# Fitting a helical minibinder to COMM domain containing 8

This site on COMM domain containing 8 asks a binder to cover hydrophobic side chains spread over helices and strands while accommodating the charged residues and exposed backbone around them. Burying nonpolar surface is generally favorable, but a polar group that loses its water needs a new partner. The binder here has 82 residues in three helices.

The structures are computed, and each outcome is a prediction about binding rather than a measurement.

Target sequence: MLQLLEKLPPGRALEFLHNIVDGICGRGYPRYQDYSGVWSLAEWMEVLEETRTYFKTAVGKNVTDEEAVQQMNELNANYQEAIIKCLKARKEEIRNALVETVNAISSAQLQDFDWQLKLALSSDKISMLQMPLLNLDLDVRENGEIKPISIEMNKEELQNLINALEAANKIVLQLK

Starting binder sequence: SEKQVKIVQTILEAIFKALIFLAANSGSEKREENVNILEDLYYSALDLDDLTDEEYEFFVKIGDRFFKGAKKALKELDKLEN

Predicted complex (target, then binder):
Amino acid sequence: MLQLLEKLPPGRALEFLHNIVDGICGRGYPRYQDYSGVWSLAEWMEVLEETRTYFKTAVGKNVTDEEAVQQMNELNANYQEAIIKCLKARKEEIRNALVETVNAISSAQLQDFDWQLKLALSSDKISMLQMPLLNLDLDVRENGEIKPISIEMNKEELQNLINALEAANKIVLQLK
Amino acid sequence: SEKQVKIVQTILEAIFKALIFLAANSGSEKREENVNILEDLYYSALDLDDLTDEEYEFFVKIGDRFFKGAKKALKELDKLEN
């Protein structure tokens, strides 16, 4: 558990952990670009998800320090110490955030995150390159502002996107 | 319901994970900005807690449109190569 954390220099571990907790508490998660030399993007998304889940679960289940050490006994002691320090320092803050999330969820907040996705997945591209390219145009609403995102992709990238969506659909069917 | 949330999370996570990979590997001058925006959407998908029936239907429809649009685009690219 949390083995990818060991790719991060030990001196940066506590800072990273506090940044994850800040995200749990609604103050923004750390950005991939701040750690791009440490983790690949795939590893970043895994370590981010594992770390946030660990803190939420540990606080939600009221895990003791002894239980936390047992869960991470394969990690280097420097990282174990950083995790315990962060957990002790931020435990009540995380608990309050978990309670507040349950009490404050409303359709209004979800609507603030419901961006209009305008999908222009077509061969009508602006690029003058020889290879056919597709632009995916997204309108993302963030903080009341619509922020346009344009992502250019080739056939191989589109196939990878489709494969990911098909894998997700398979899981969805099993959940029904 | 919990099942509905899990379904929507699965759809949105797949979409945004794939989009983040594409944006991060692009040559765009807006690469970092695009990745940041997409990461925020991904974090929002991870934090979904409950949904009204209307919200559930909306997200499922977005996922369906995205998937069908991607497959349609692939067919168009196949025609161009032939």

Each step mutates the baseline, meaning the best binder so far.

## The strand face and its edges

Step 1 makes L22->I in helix 1, which ranks far worse and is dropped. Binder L22 rests against target I151, M153 and E157, whereas the variant cannot be placed reliably on the target. Isoleucine has the same volume but branches next to the backbone, so shape or helix preference may matter here beyond hydrophobicity.

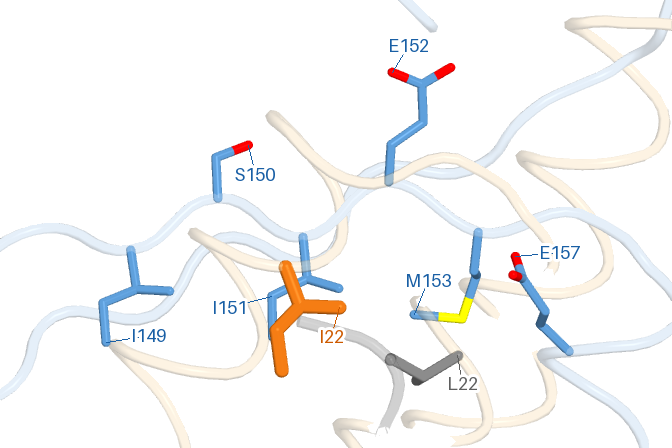
L22->I is overlaid on the baseline pose near target I151, M153 and E157, with the old side chain gray, the new one orange and target residues blue. Here and below, any dashes link polar atoms that lie close in one sampled model; the text follows the consensus of the predictions, so the two can differ.

Step 2, L80->Y in helix 3, is predicted to diminish binding sharply, so the leucine stays. Binder L80 only grazes target P132, and with tyrosine the model finds no convincing complex. The ring may be too bulky, but so light a contact does not explain so large a loss.

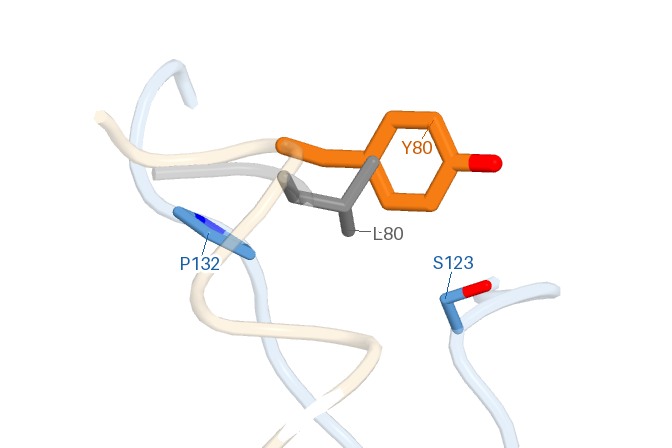
L80->Y is overlaid on the baseline pose beside target S123 and P132.

## Along helix 2

In step 3, E32->L is predicted to be neutral and is not kept. Binder E32 lies against target Q33, which the leucine hardly reaches; elsewhere, binder D49 gains a contact with target T101. Neither the charge nor the packing at position 32 appears to contribute much.

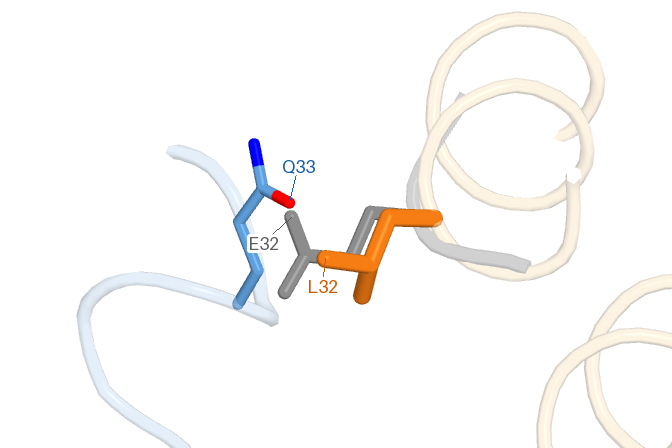
E32->L is shown beside target Q33.

Step 4 introduces L41->V, which is predicted to destabilize the complex severely and is discarded. Binder L41 meets V140 on a target strand, but the valine variant has no dependable bound arrangement. A shorter side chain may fail to reach that surface, and valine also suits a helix less well.

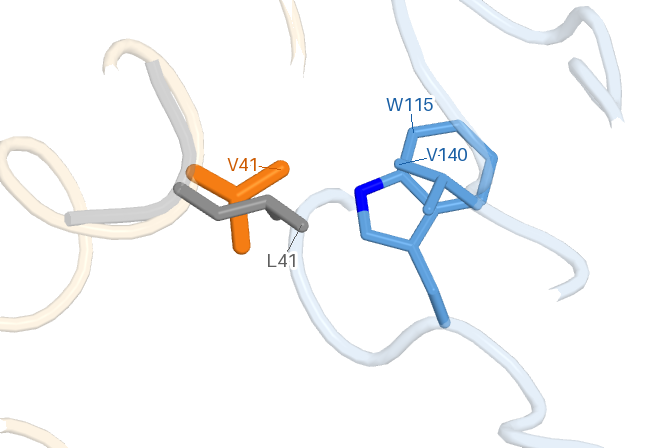
L41->V is superimposed on the baseline pose with target W115 and V140.

Step 5 makes L41->P at the same position and ranks far worse, leaving the baseline unchanged. Leucine's contact with target V140 again gives way to an uncertain pose. Proline lacks the backbone amide hydrogen that a helix uses, so it probably distorts helix 2 as well as removing packing.

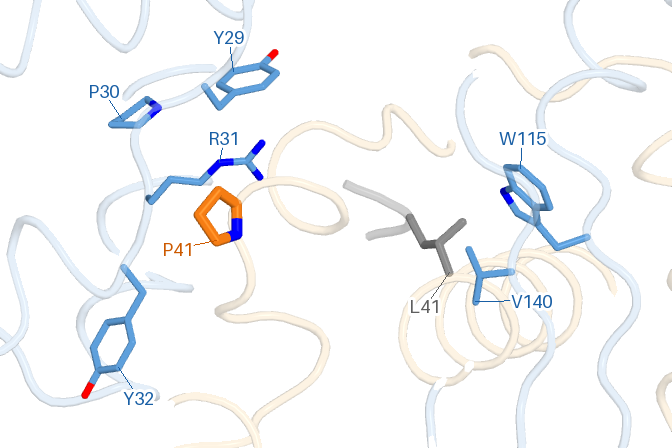
L41->P is superimposed on the baseline pose with target Y29 through Y32, W115 and V140.

With D40->N in step 6, the design is much less likely to bind, by the model, and aspartate is retained. Binder D40 forms a salt bridge with target R31 while sitting near the like charge of target E142. The asparagine variant yields no trustworthy pose. An amide would remove both attraction and repulsion with little change in size, which suggests that the salt bridge outweighs the unfavorable neighbor.

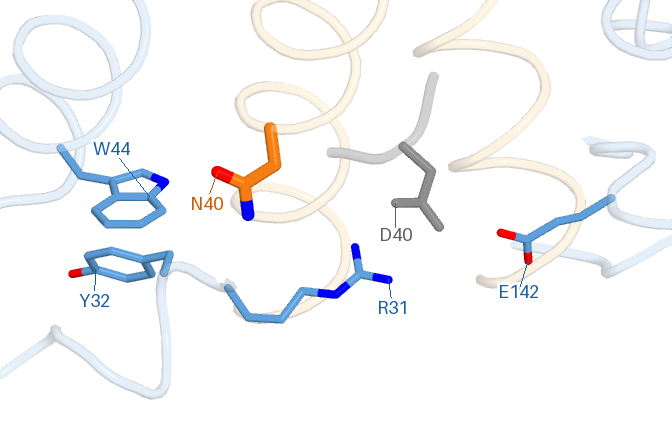
D40->N is laid onto the baseline pose among target R31, Y32, W44 and E142.

## Helix 3 and the polar rim

Step 7 places L74->F in helix 3; the mutation is predicted to be strongly deleterious and is set aside. Binder L74 nestles against K155, L158 and I162 on a target helix. The model cannot settle the phenylalanine variant on the target, perhaps because a rigid ring fits that surface less readily than leucine.

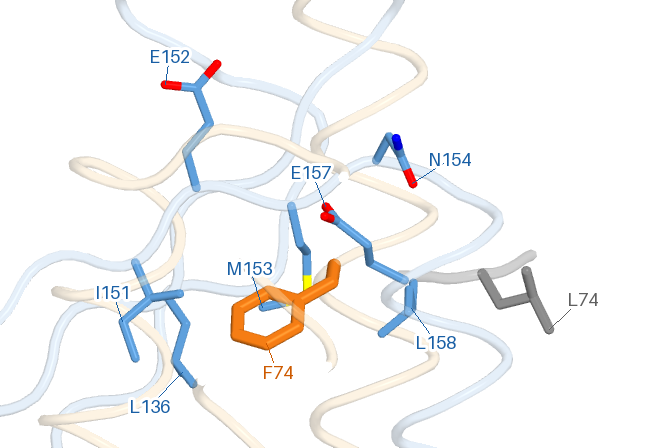
L74->F is laid onto the baseline pose with target L136, I151, M153, E157 and L158.

Step 8, L74->Y, is predicted to boost binding and becomes the baseline. Binder Y74 keeps leucine's contacts with target K155, L158 and I162, and adds packing and a hydrogen bond to target Q159. Since phenylalanine offers the same ring, the hydroxyl is the likely difference: it can pair with a polar residue at the edge of the hydrophobic patch.

Distant contacts shift too, and may contribute. Binder D40 now touches target E142, binder L41 reaches target L110, and binder S44 hydrogen-bonds to the backbone of target A108. Binder K3 loses its hydrogen bond to the backbone of target L175.

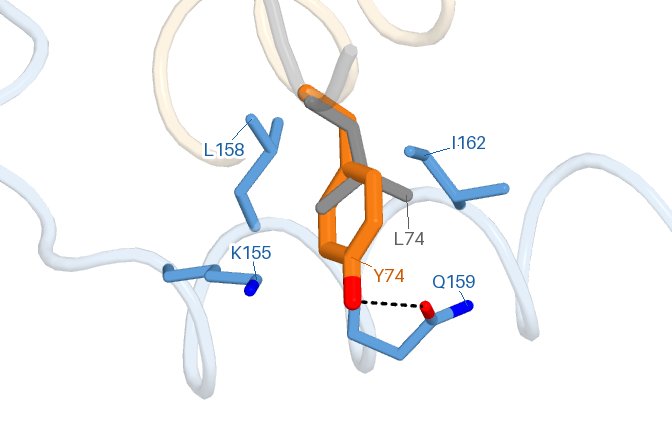
L74->Y is shown with target K155, L158, Q159 and I162.

Step 9 combines N36->D/L77->F, in helices 2 and 3, and ranks about level with the baseline, so neither is carried forward. Binder D36 preserves the backbone hydrogen bond to target R31 but trades packing on that residue for a hydrogen bond to target Q33. Binder F77 retains target L117, P132, L133 and K155 and adds L134 and N154. Meanwhile, binder E39 loses a salt bridge with target R31. Gains and losses may cancel, or both mutations may matter little.

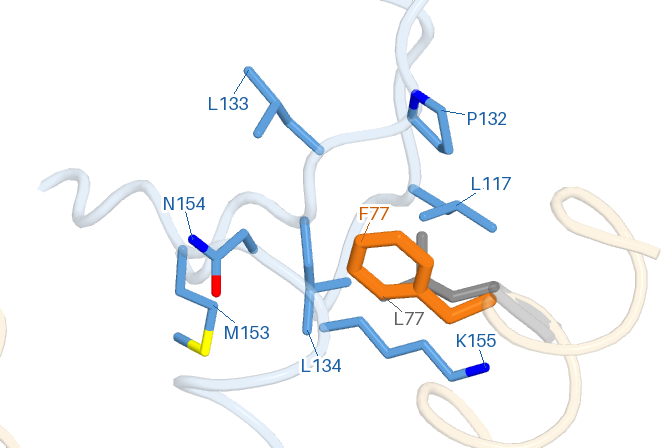
L77->F is shown among target L117, P132, L133, L134, N154 and K155.

## Helix 1 against the target's helical face

In step 10, E13->K is predicted to stabilize the complex and joins Y74 in the baseline. Binder E13 has no consistent target partner, whereas K13 forms a salt bridge with target E49. Binder I20 also gains packing on target M45, and binder L46 on target E49. The charge reversal probably helps by placing a positive group within reach of an acidic part of the target.

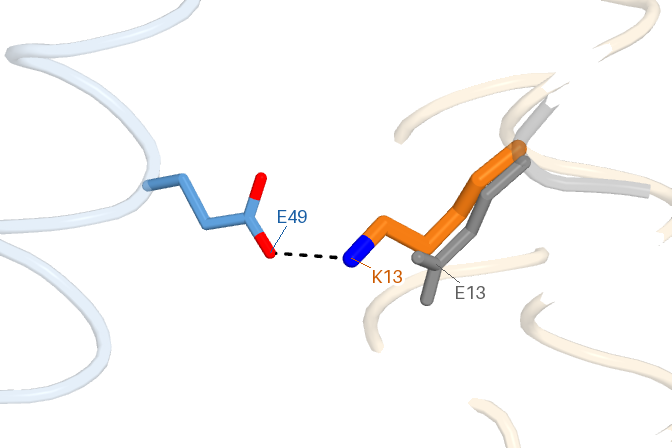
E13->K is shown opposite target E49.

Step 11 makes K17->Y, one turn along the helix, with essentially no change in predicted binding; lysine stays. Both side chains lean on target M45, and binder D49 picks up a contact with target T101. The methionine seems about equally well served by lysine's aliphatic stem and by an aromatic ring.

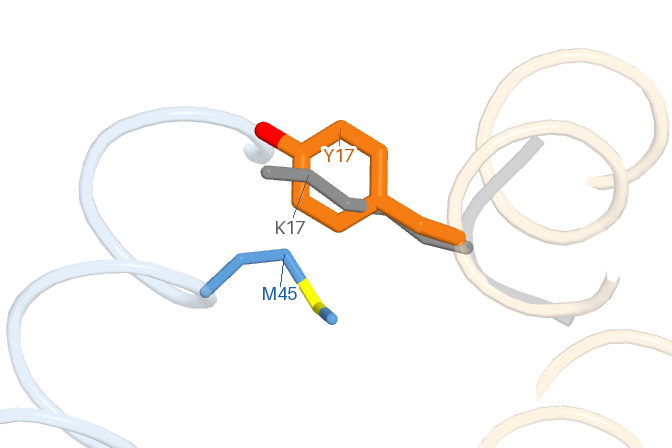
K17->Y is shown next to target M45.

## The central faces of helices 2 and 3

The pair D40->H/F67->H in step 12 ranks worse and is not adopted. In helix 2, binder H40 touches target A108 and hydrogen-bonds to target E142, but the salt bridge to target R31 is gone. Binder N36 and E39 lose their hold on that arginine as well. In helix 3, binder H67 keeps phenylalanine's contacts with target L165 and E166 but loses N169.

The unraveling around target R31 agrees with step 6. However, a more polar ring against target L165 could also be costly, and the pair does not separate these effects.

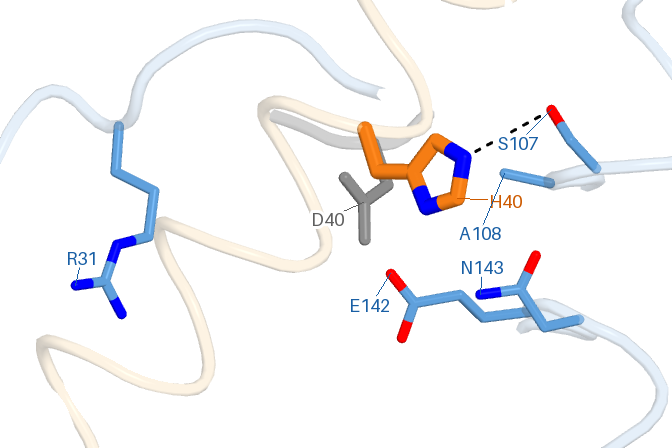
D40->H is shown with target R31, S107, A108, E142 and N143.

Step 13, Y42->H/F66->D, is predicted to diminish binding greatly, and the baseline stands. In helix 2, binder H42 still meets target M45 but lacks tyrosine's hydrogen bond to target E49. In helix 3, binder F66 sits among target F113, W115, L136, L161 and L165, of which aspartate reaches only F113.

Binder I62 and R65 also lose target F113, and binder I7 loses target K176. In return, binder I15 contacts target L165 and binder K3 regains its bond to the backbone of target L175. A carboxylate in a hydrophobic pocket is a plausible cause of the decline, although neither mutation is tested alone.

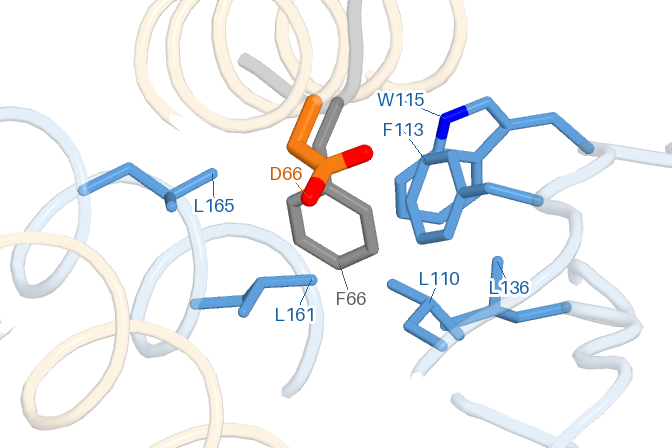
F66->D is shown amid target L110, F113, W115, L136, L161 and L165.

## The connecting loop and the start of helix 3

For step 14, F59->W in helix 3 is predicted to be neutral and is left out. Binder F59 contacts target I105, while the larger indole lies against target Q109 and L110. Binder R65 gains a hydrogen bond to the backbone of target F113 as binder I62 loses its packing on that residue. The result looks like an exchange of comparable contacts.

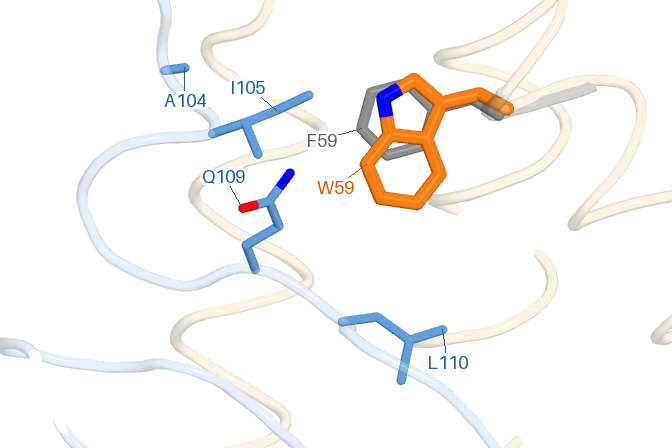
F59->W is shown near target A104, I105, Q109 and L110.

Step 15 puts D49->K/D50->E in the loop between helices 2 and 3; the pair is predicted to be beneficial and enters the baseline. Both aspartates only skim the target loop around T101 and V102. Binder K49 hydrogen-bonds to the backbone of target A97 and E100 and lies against target E100 and T101. Binder E50 also rests on target T101, and both new residues make backbone hydrogen bonds with target N103.

Elsewhere, binder F21 gains target M45, binder L46 loses target E49, and binder E39 trades its salt bridge with target R31 for packing on target Y32. Longer side chains and less negative charge near target E100 may let the loops meet, but neither mutation can be credited separately.

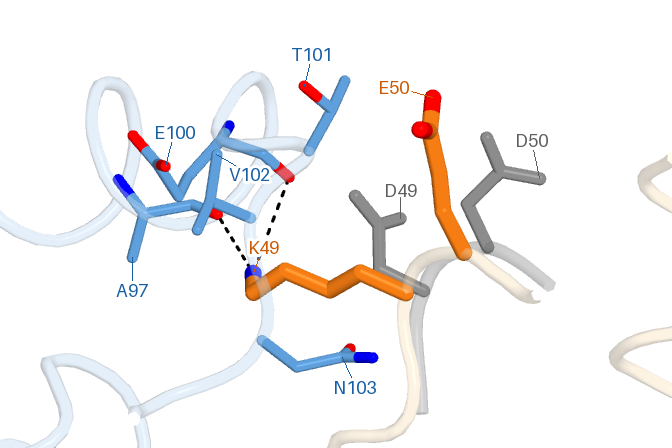
D49->K/D50->E is shown with target A97, E100, T101, V102 and N103.

## The whole interface

The best design carries E13->K/D49->K/D50->E/L74->Y. It ranks far better than the start, and its interface is predicted with confidence.

Final binder sequence: SEKQVKIVQTILKAIFKALIFLAANSGSEKREENVNILEDLYYSALDLKELTDEEYEFFVKIGDRFFKGAKKAYKELDKLEN

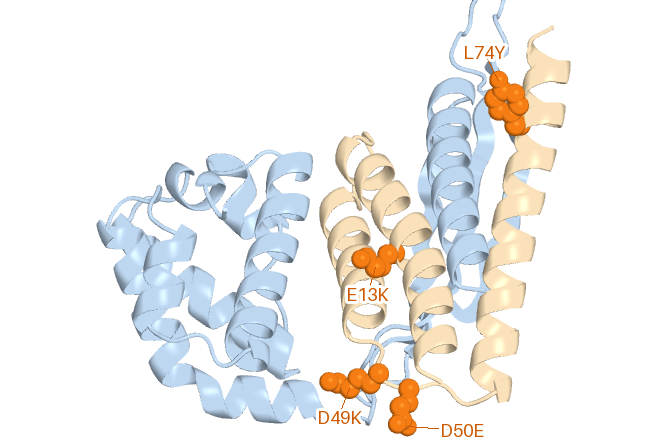
The final complex is shown with the target pale blue, the binder pale orange and the side chains that differ from the start as orange spheres.

The predictions favor closely fitted hydrophobic side chains on the target's strands: binder L22 against target M153, binder L41 against target L110 and V140, and binder L80 beside target P132. Binder F66 probably needs to stay large and nonpolar in the pocket lined by target F113 and W115, though that evidence comes from a paired mutation.

Around these positions, the model prefers polar groups with specific partners. Binder Y74 hydrogen-bonds to target Q159, positive binder K13 pairs with target E49, and negative binder D40 pairs with target R31. Together, binder K49 and E50 engage the target loop from E100 to N103. Binder positions 17, 32 and 59 tolerate the replacements tried, as do 36 and 77 jointly, without predicted gain.

The predictions argue against β-branched replacements for binder L22 or L41, proline at 41, tyrosine at 80, removal of the charge at 40, a ring without its hydroxyl at 74 and, probably, a charge at 66. They favor added size where it brings a polar group to a suitable partner on the target.